The binder covers a pair of strands and the turn between them on a RusA family crossover junction endodeoxyribonuclease from the Bacillus cereus group. This surface displays arginines, tyrosines and exposed backbone, and it is flanked by the start of a helix and a separate polar loop.

Target sequence: MVRHFVVPGRAQAKQRPRLYRGVAYTPQATKDYEAKMRNEYVEAYENEDPLQGDLTVTVRVYFNKKNHGDLDNYVKTLDGLNKVAWVDDKQIKEIHAFLVIDKTVEERMEITISPLQ

The starting design is a helical minibinder of 91 residues: GYEKILEILEDGEIDVFIDKAADFAENDEEAYQKILDIFKEYLKKLDKDELEDLAEEIYQYYKDVKSIANDILYLNVIKIVYDMVMEELNQ

All structures and effects on binding described here are computed predictions, not laboratory measurements.

At the outset, binder D15, E57 and E26 form salt bridges with target R16, R18 and R21 respectively, while binder V65, I68, A69, D71 and Y74 gather around target Y20. Each mutant is made from the template, meaning the best design so far.

## Mutant 1: positions 19 and 64

With D to V at position 19 and D to F at position 64, the binder is predicted to bind far more weakly. In the template, binder D19 hydrogen bonds to the backbone of target R21 and G22, and binder D64 to target Y25 and the Q28 backbone. Neither new side chain can make such bonds, a plausible cause, but the mutant has no reliable modelled placement. The starting design remains the template.

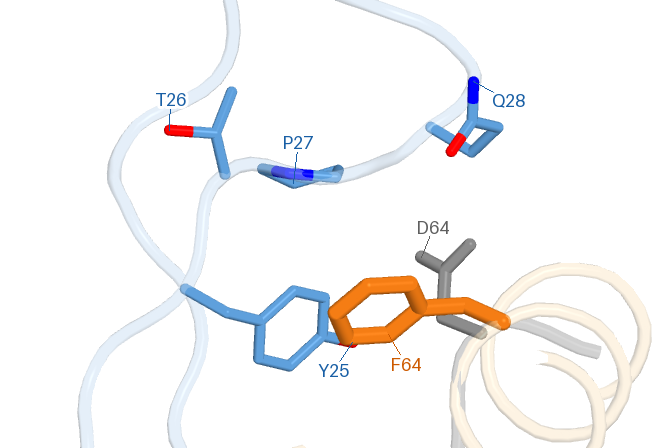
D to F at position 64, laid onto the template's pose near target Y25, P27 and Q28, with the old side chain gray, the new one orange and target residues blue. These views use one predicted model apiece and draw its polar contacts as dashes; a bond that most other predictions lack is treated as absent in the text.

## Mutant 2: positions 67 and 68

S to R at position 67 and I to M at position 68 give a mutant predicted to bind more tightly. Both sit in the binder's fourth helix. The serine has no consistent partner, whereas the longer arginine reaches target Q28. Methionine lies against target Y20 and Y25 as isoleucine does, and its flexible, unbranched chain may fit the rings better. Either could be responsible, and both enter the template.

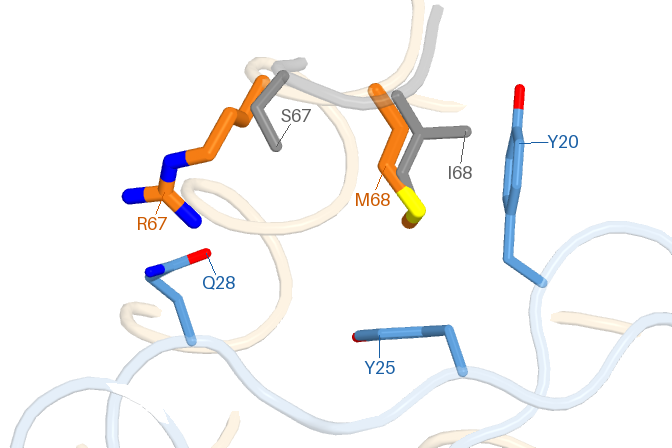
S to R at position 67 and I to M at position 68, with target Y20, Y25 and Q28.

## Mutant 3: positions 53 and 74

Combining D to Q at position 53 with Y to V at position 74 is predicted to weaken binding greatly. Binder D53 hydrogen bonds to target N67, and binder Y74, in the fifth helix, rests against target Y20 and R21. The mutant's position on the target is uncertain. Valine is probably too small to stand in for a ring, though the glutamine may contribute. Neither is kept.

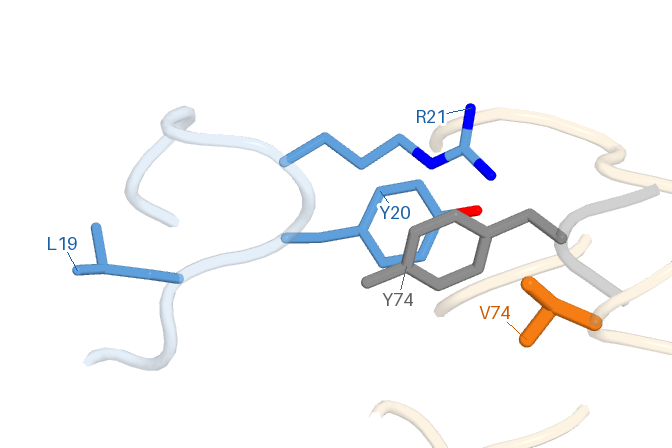
Y to V at position 74, beside target L19, Y20 and R21.

## Mutant 4: positions 19 and 72

D to N at position 19 and I to T at position 72 leave predicted binding about the same. Like the aspartate, the asparagine in the second helix touches target L19 and hydrogen bonds to the backbone of target R21 and G22. This suggests that size and polarity matter more here than charge. Binder position 72 has no lasting target contact with either residue. The template is unchanged.

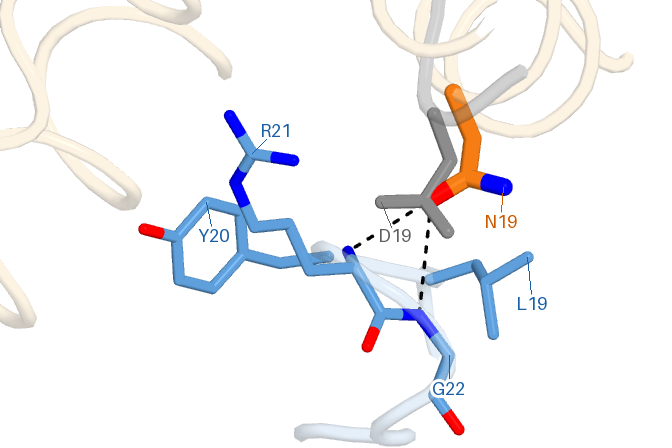
D to N at position 19, with target L19, Y20, R21 and G22.

## Mutant 5: positions 35 and 74

The mutant carrying I to A at position 35 and Y to F at position 74 is predicted to bind more tightly, and becomes the template. Phenylalanine keeps the ring against target Y20 and R21, while binder position 35, in the third helix, has no steady partner on the target before or after. The contacts do not explain the gain. Shedding a hydroxyl may make the ring easier to bury, or the alanine may act indirectly through the fold.

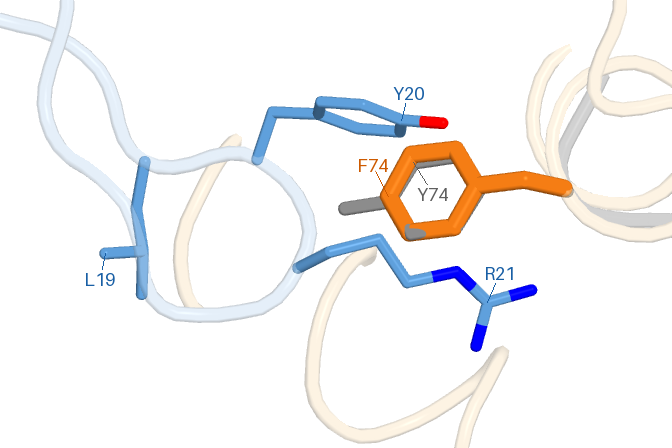
Y to F at position 74, next to target L19, Y20 and R21.

## Mutant 6: positions 64 and 74

After D to E at position 64 and F to Y at position 74, the binder is predicted to bind more weakly. Glutamate retains the hydrogen bond to target Y25, adds a salt bridge to target R18 and touches target P27. However, the bond to the target's Q28 backbone disappears, as does the packing of binder Y61 against target Y25. The tyrosine keeps phenylalanine's partners. The longer acid or the restored hydroxyl could be the cost, and both are dropped.

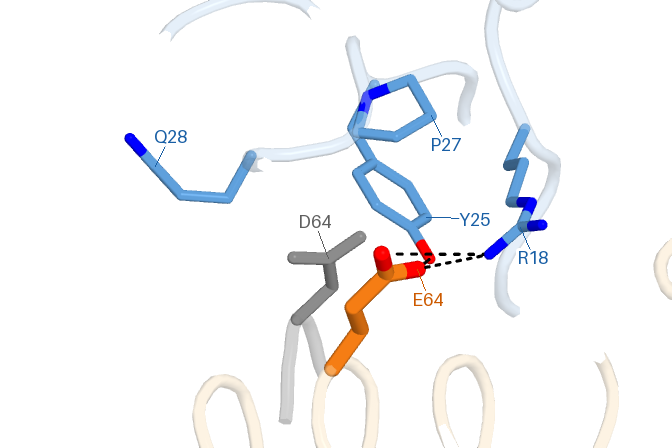
D to E at position 64, among target R18, Y25, P27 and Q28.

## Mutant 7: positions 69 and 74

A to V at position 69 with F to E at position 74 makes predicted binding much weaker, so the template stays. Binder A69, in a loop, and F74 both lie against target Y20. No dependable complex emerges for the mutant. Glutamate might seem a match for nearby target R21, but it replaces a broad nonpolar face with a charge that is costly to bury. Valine may also crowd the loop.

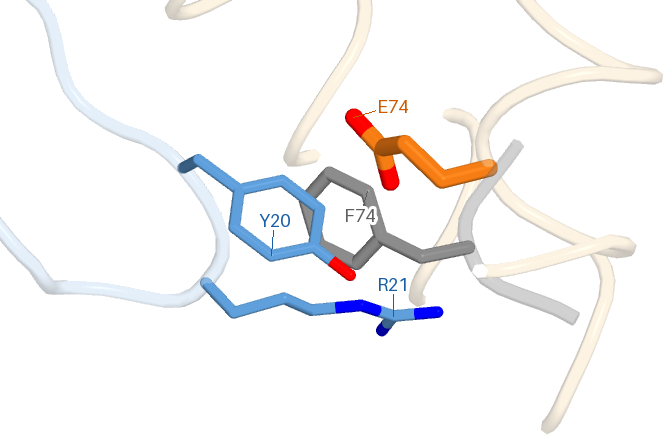
F to E at position 74, with target Y20 and R21.

## Mutant 8: positions 22 and 53

With A to V at position 22 and D to L at position 53, the design is predicted to bind more tightly. Leucine trades aspartate's hydrogen bond to target N67 for packing against target N67 and H68. Nearby, binder D49 now meets target K66 and N67, and binder E52 hydrogen bonds to that asparagine. The valine only grazes target R21, and binder D19 loses its bond to target G22. Better seating of the fourth helix on the target loop seems a likely explanation, although neither substitution is isolated. Both are carried forward.

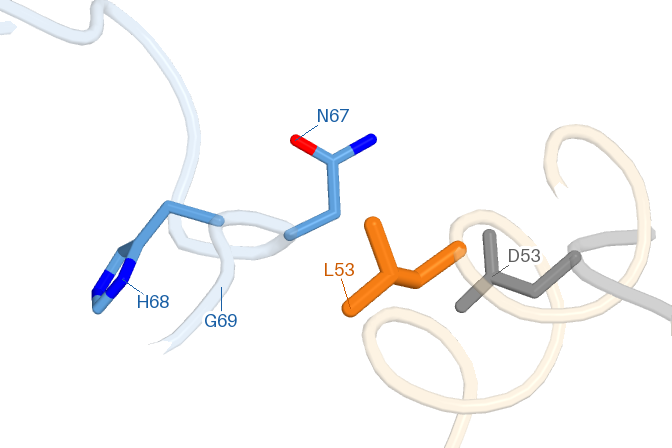
D to L at position 53, alongside target N67, H68 and G69.

## Mutant 9: positions 14 and 67

I to V at position 14 and R to I at position 67 yield a mutant predicted to bind more weakly. Either residue at binder position 14 merely brushes target R16. The clearer change is at position 67, where isoleucine loses arginine's contact with target Q28. Reach may therefore matter there, though the smaller valine could also affect the binder's own packing. The template stands.

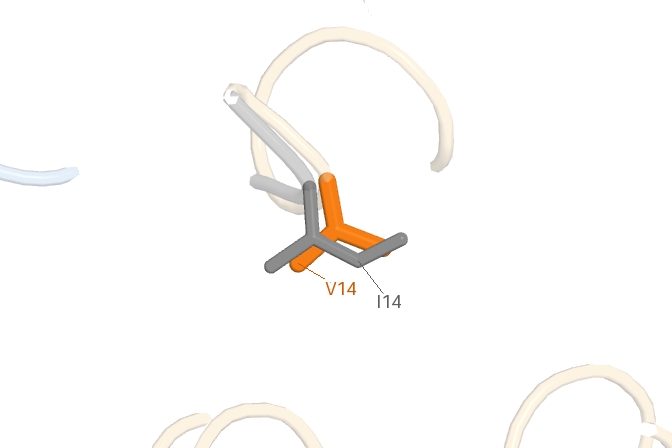
I to V at position 14, with no target residue near enough to be drawn.

## Mutant 10: positions 19 and 71

Substituting D to R at position 19 and D to N at position 71 sharply weakens predicted binding. In the template, binder D19 bonds to the backbone of target R21, while binder D71 pairs with that arginine's charge and hydrogen bonds to target Y20. The mutant cannot be placed with confidence. Removing both acids and adding a bulky cation probably makes this region inhospitable to target R21. Neither substitution is retained.

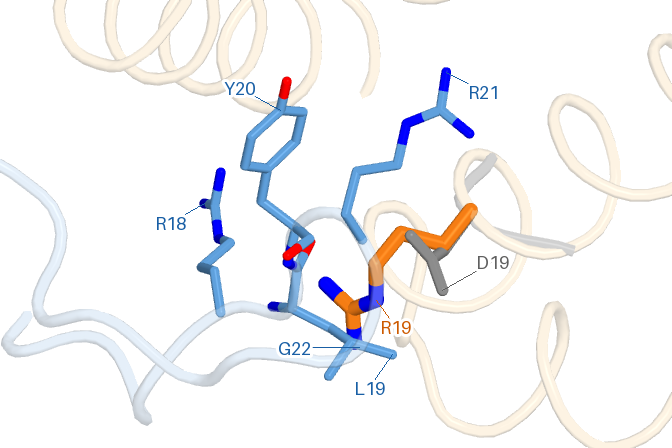
D to R at position 19, laid onto the template's pose beside target R18 through G22.

## Mutant 11: positions 53 and 74

The reversions L to D at position 53 and F to Y at position 74 are predicted to make the design bind more weakly, and are not kept. Aspartate has no stable target contact here. Binder D49, E52 and Q60 lose their contacts with target K66, N67 and Q12 respectively, although binder D19 regains its bond to target G22. Tyrosine still lies against target Y20 and R21. This fits a role for leucine in seating the helix, without excluding a cost from the hydroxyl.

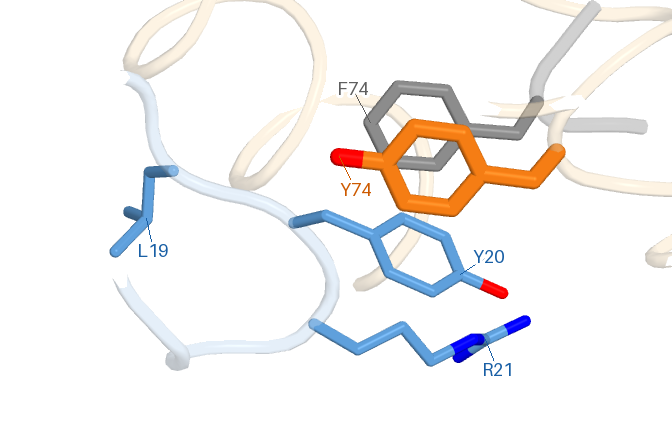
F to Y at position 74, near target L19, Y20 and R21.

## Mutant 12: positions 53 and 68

L to N at position 53 and M to I at position 68 produce a design predicted to bind far more weakly. Asparagine hydrogen bonds to target N67 in place of leucine's packing, and binder D49 loses touch with target K66. Isoleucine still meets target Y20 and Y25. These modest changes hardly explain so large a drop, though both original side chains may simply fit more closely. The template keeps them.

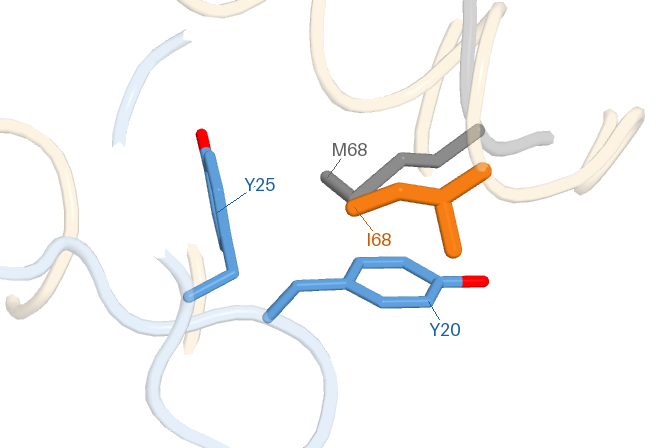
M to I at position 68, with target Y20 and Y25.

## Mutant 13: positions 64 and 69

With D to G at position 64 and A to W at position 69, predicted binding is far weaker. The binder adopts a different pose, in which glycine only skims target A24 and tryptophan lies against target K14, R16 and P17 instead of Y20. Glycine removes the side chain that bonds to target Y25 and Q28 and may loosen the helix, while tryptophan probably cannot fit alanine's space. The mutant is set aside.

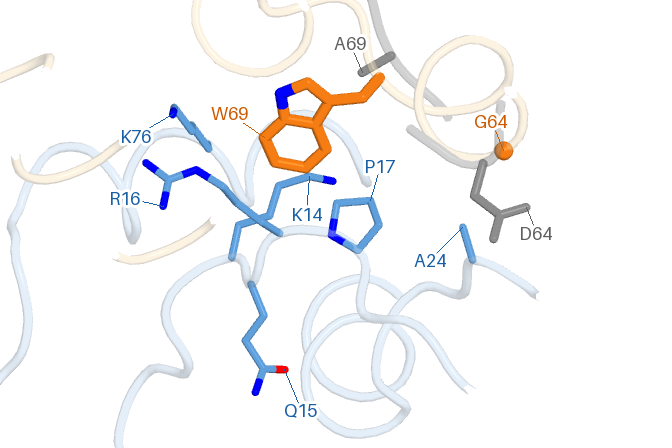
D to G at position 64 and A to W at position 69, with the old binder laid onto the new pose near target K14, R16, P17 and A24.

## Mutant 14: positions 57 and 71

Given E to Q at position 57 and D to E at position 71, the mutant is predicted to bind about as tightly as the template, which stays. Glutamine gives up the salt bridge to target R18. Glutamate at 71 preserves the hydrogen bond to target Y20 and the salt bridge to target R21, though not the packing against the ring, and binder D19 recovers its bond to target G22. Either the lost contacts are dispensable or the changes offset each other.

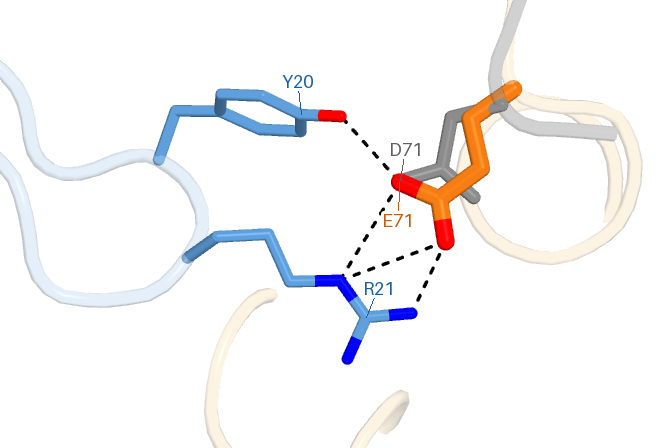
D to E at position 71, beside target Y20 and R21.

## Mutant 15: positions 57 and 64

E to L at position 57 together with D to K at position 64 is predicted to make the binder bind much more weakly. No trustworthy pose results, and neither is adopted. Since mutant 14 tolerates losing the salt bridge to target R18, suspicion falls on lysine, which brings positive charge near that arginine and is unlikely to reproduce aspartate's bonds to target Y25 and Q28. Leucine could carry its own penalty.

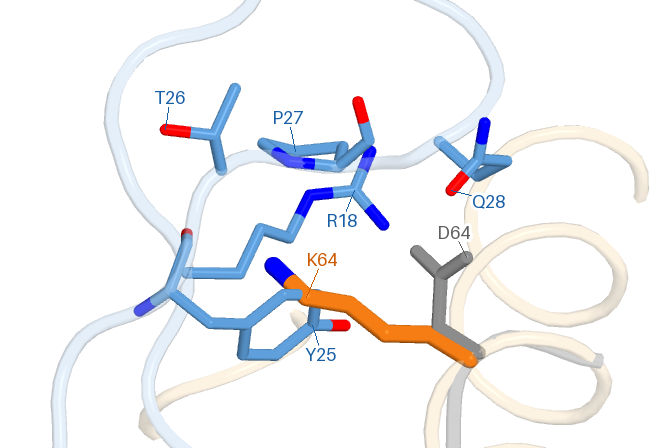
D to K at position 64, laid onto the template's pose near target R18, Y25 and Q28.

## Mutant 16: positions 52 and 68

For E to L at position 52 and M to W at position 68, the prediction is far weaker binding. Leucine touches target N67 but cannot keep glutamate's hydrogen bond. Tryptophan still contacts target Y20 and Y25, yet binder A69 comes away from Y20, suggesting that the large ring crowds its neighbours. Either effect could matter, and the template is retained.

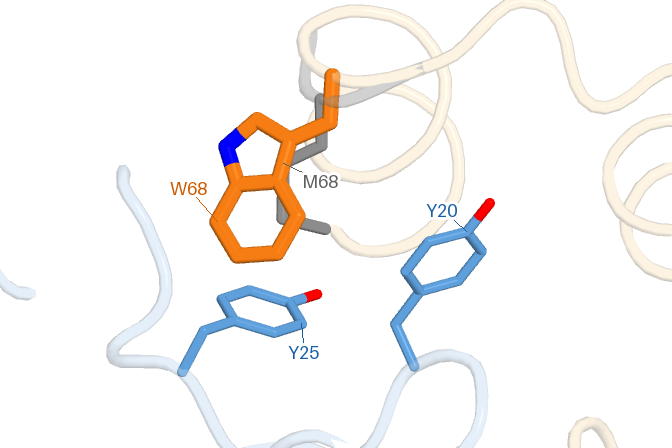
M to W at position 68, against target Y20 and Y25.

## Mutant 17: positions 19 and 64

Pairing D to Q at position 19 with D to F at position 64 gives a design predicted to bind far more weakly, and it is discarded. As in mutant 1, its placement is unresolved. The shared phenylalanine, unable to hydrogen bond to target Y25 or Q28, is the obvious suspect. Glutamine, though polar, may also be too long for the backbone bond to target R21.

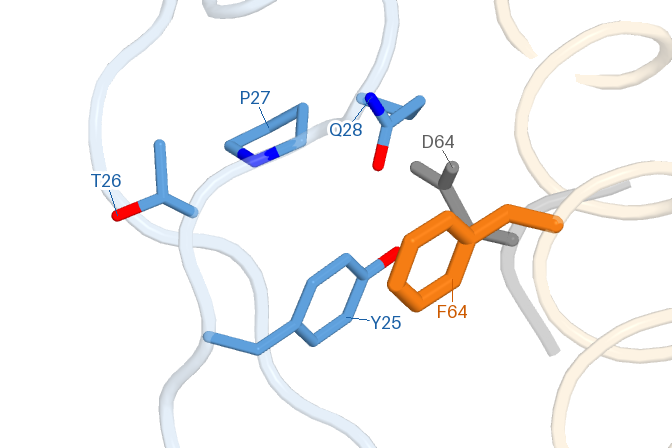
D to F at position 64, overlaid on the template's pose with target Y25 through Q28.

## Mutant 18: positions 26 and 65

With E to K at position 26 and V to A at position 65, the mutant is predicted to bind much more weakly, and is not kept. Lysine loses the salt bridge to target R21 and may repel it. Alanine still touches target Y20, but the surroundings shift. Binder A69 exchanges packing for a backbone hydrogen bond to that tyrosine, and binder D71 leans on target R21. Binder D19 and D64 lose their hydrogen bonds to target R21 and Y25 respectively, so the disturbance appears to spread.

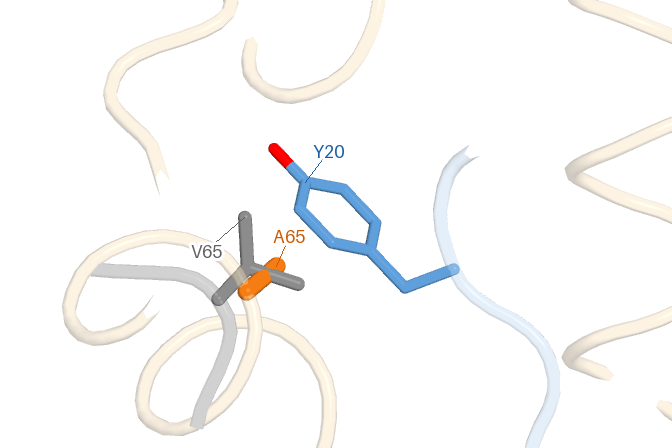
V to A at position 65, next to target Y20.

## The resulting design

The best design is mutant 8, predicted to bind far more tightly than the start, with a confidently modelled interface. Its new residues are V22, A35, L53, R67, M68 and F74.

Final sequence: GYEKILEILEDGEIDVFIDKAVDFAENDEEAYQKALDIFKEYLKKLDKDELELLAEEIYQYYKDVKRMANDILFLNVIKIVYDMVMEELNQ

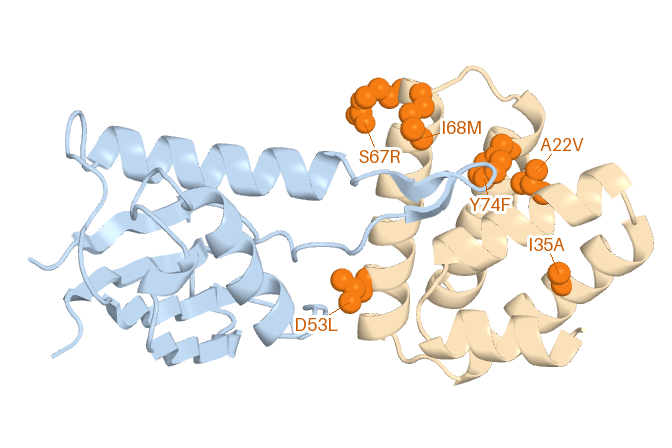
The whole final complex, with the target pale blue, the binder pale orange and side chains that differ from the start as orange spheres.

## What this target wants

Because the substitutions come in pairs, preferences at single positions are inferences. Around target Y20 and Y25, the predictions favor a close nonpolar fit from binder V65, a flexible M68, a small A69 and an aromatic F74. Toward the edges, they favor leucine at binder position 53 against target N67 and H68, a hydrogen bonding partner at 52, and a long side chain at 67 that reaches target Q28.

They also favor short polar side chains facing the target's backbone, with aspartate or asparagine at binder position 19 and aspartate at 64. Acids at binder positions 26 and 71 suit target R21, whereas the charge at 57 looks negotiable. Binder D15 and Y61 bond to the target's L19 backbone but are untested. The changes to avoid, on these predictions, are positive charge at binder positions 19, 26 or 64, bulky rings at 64, 68 or 69, and loss of the ring at 74.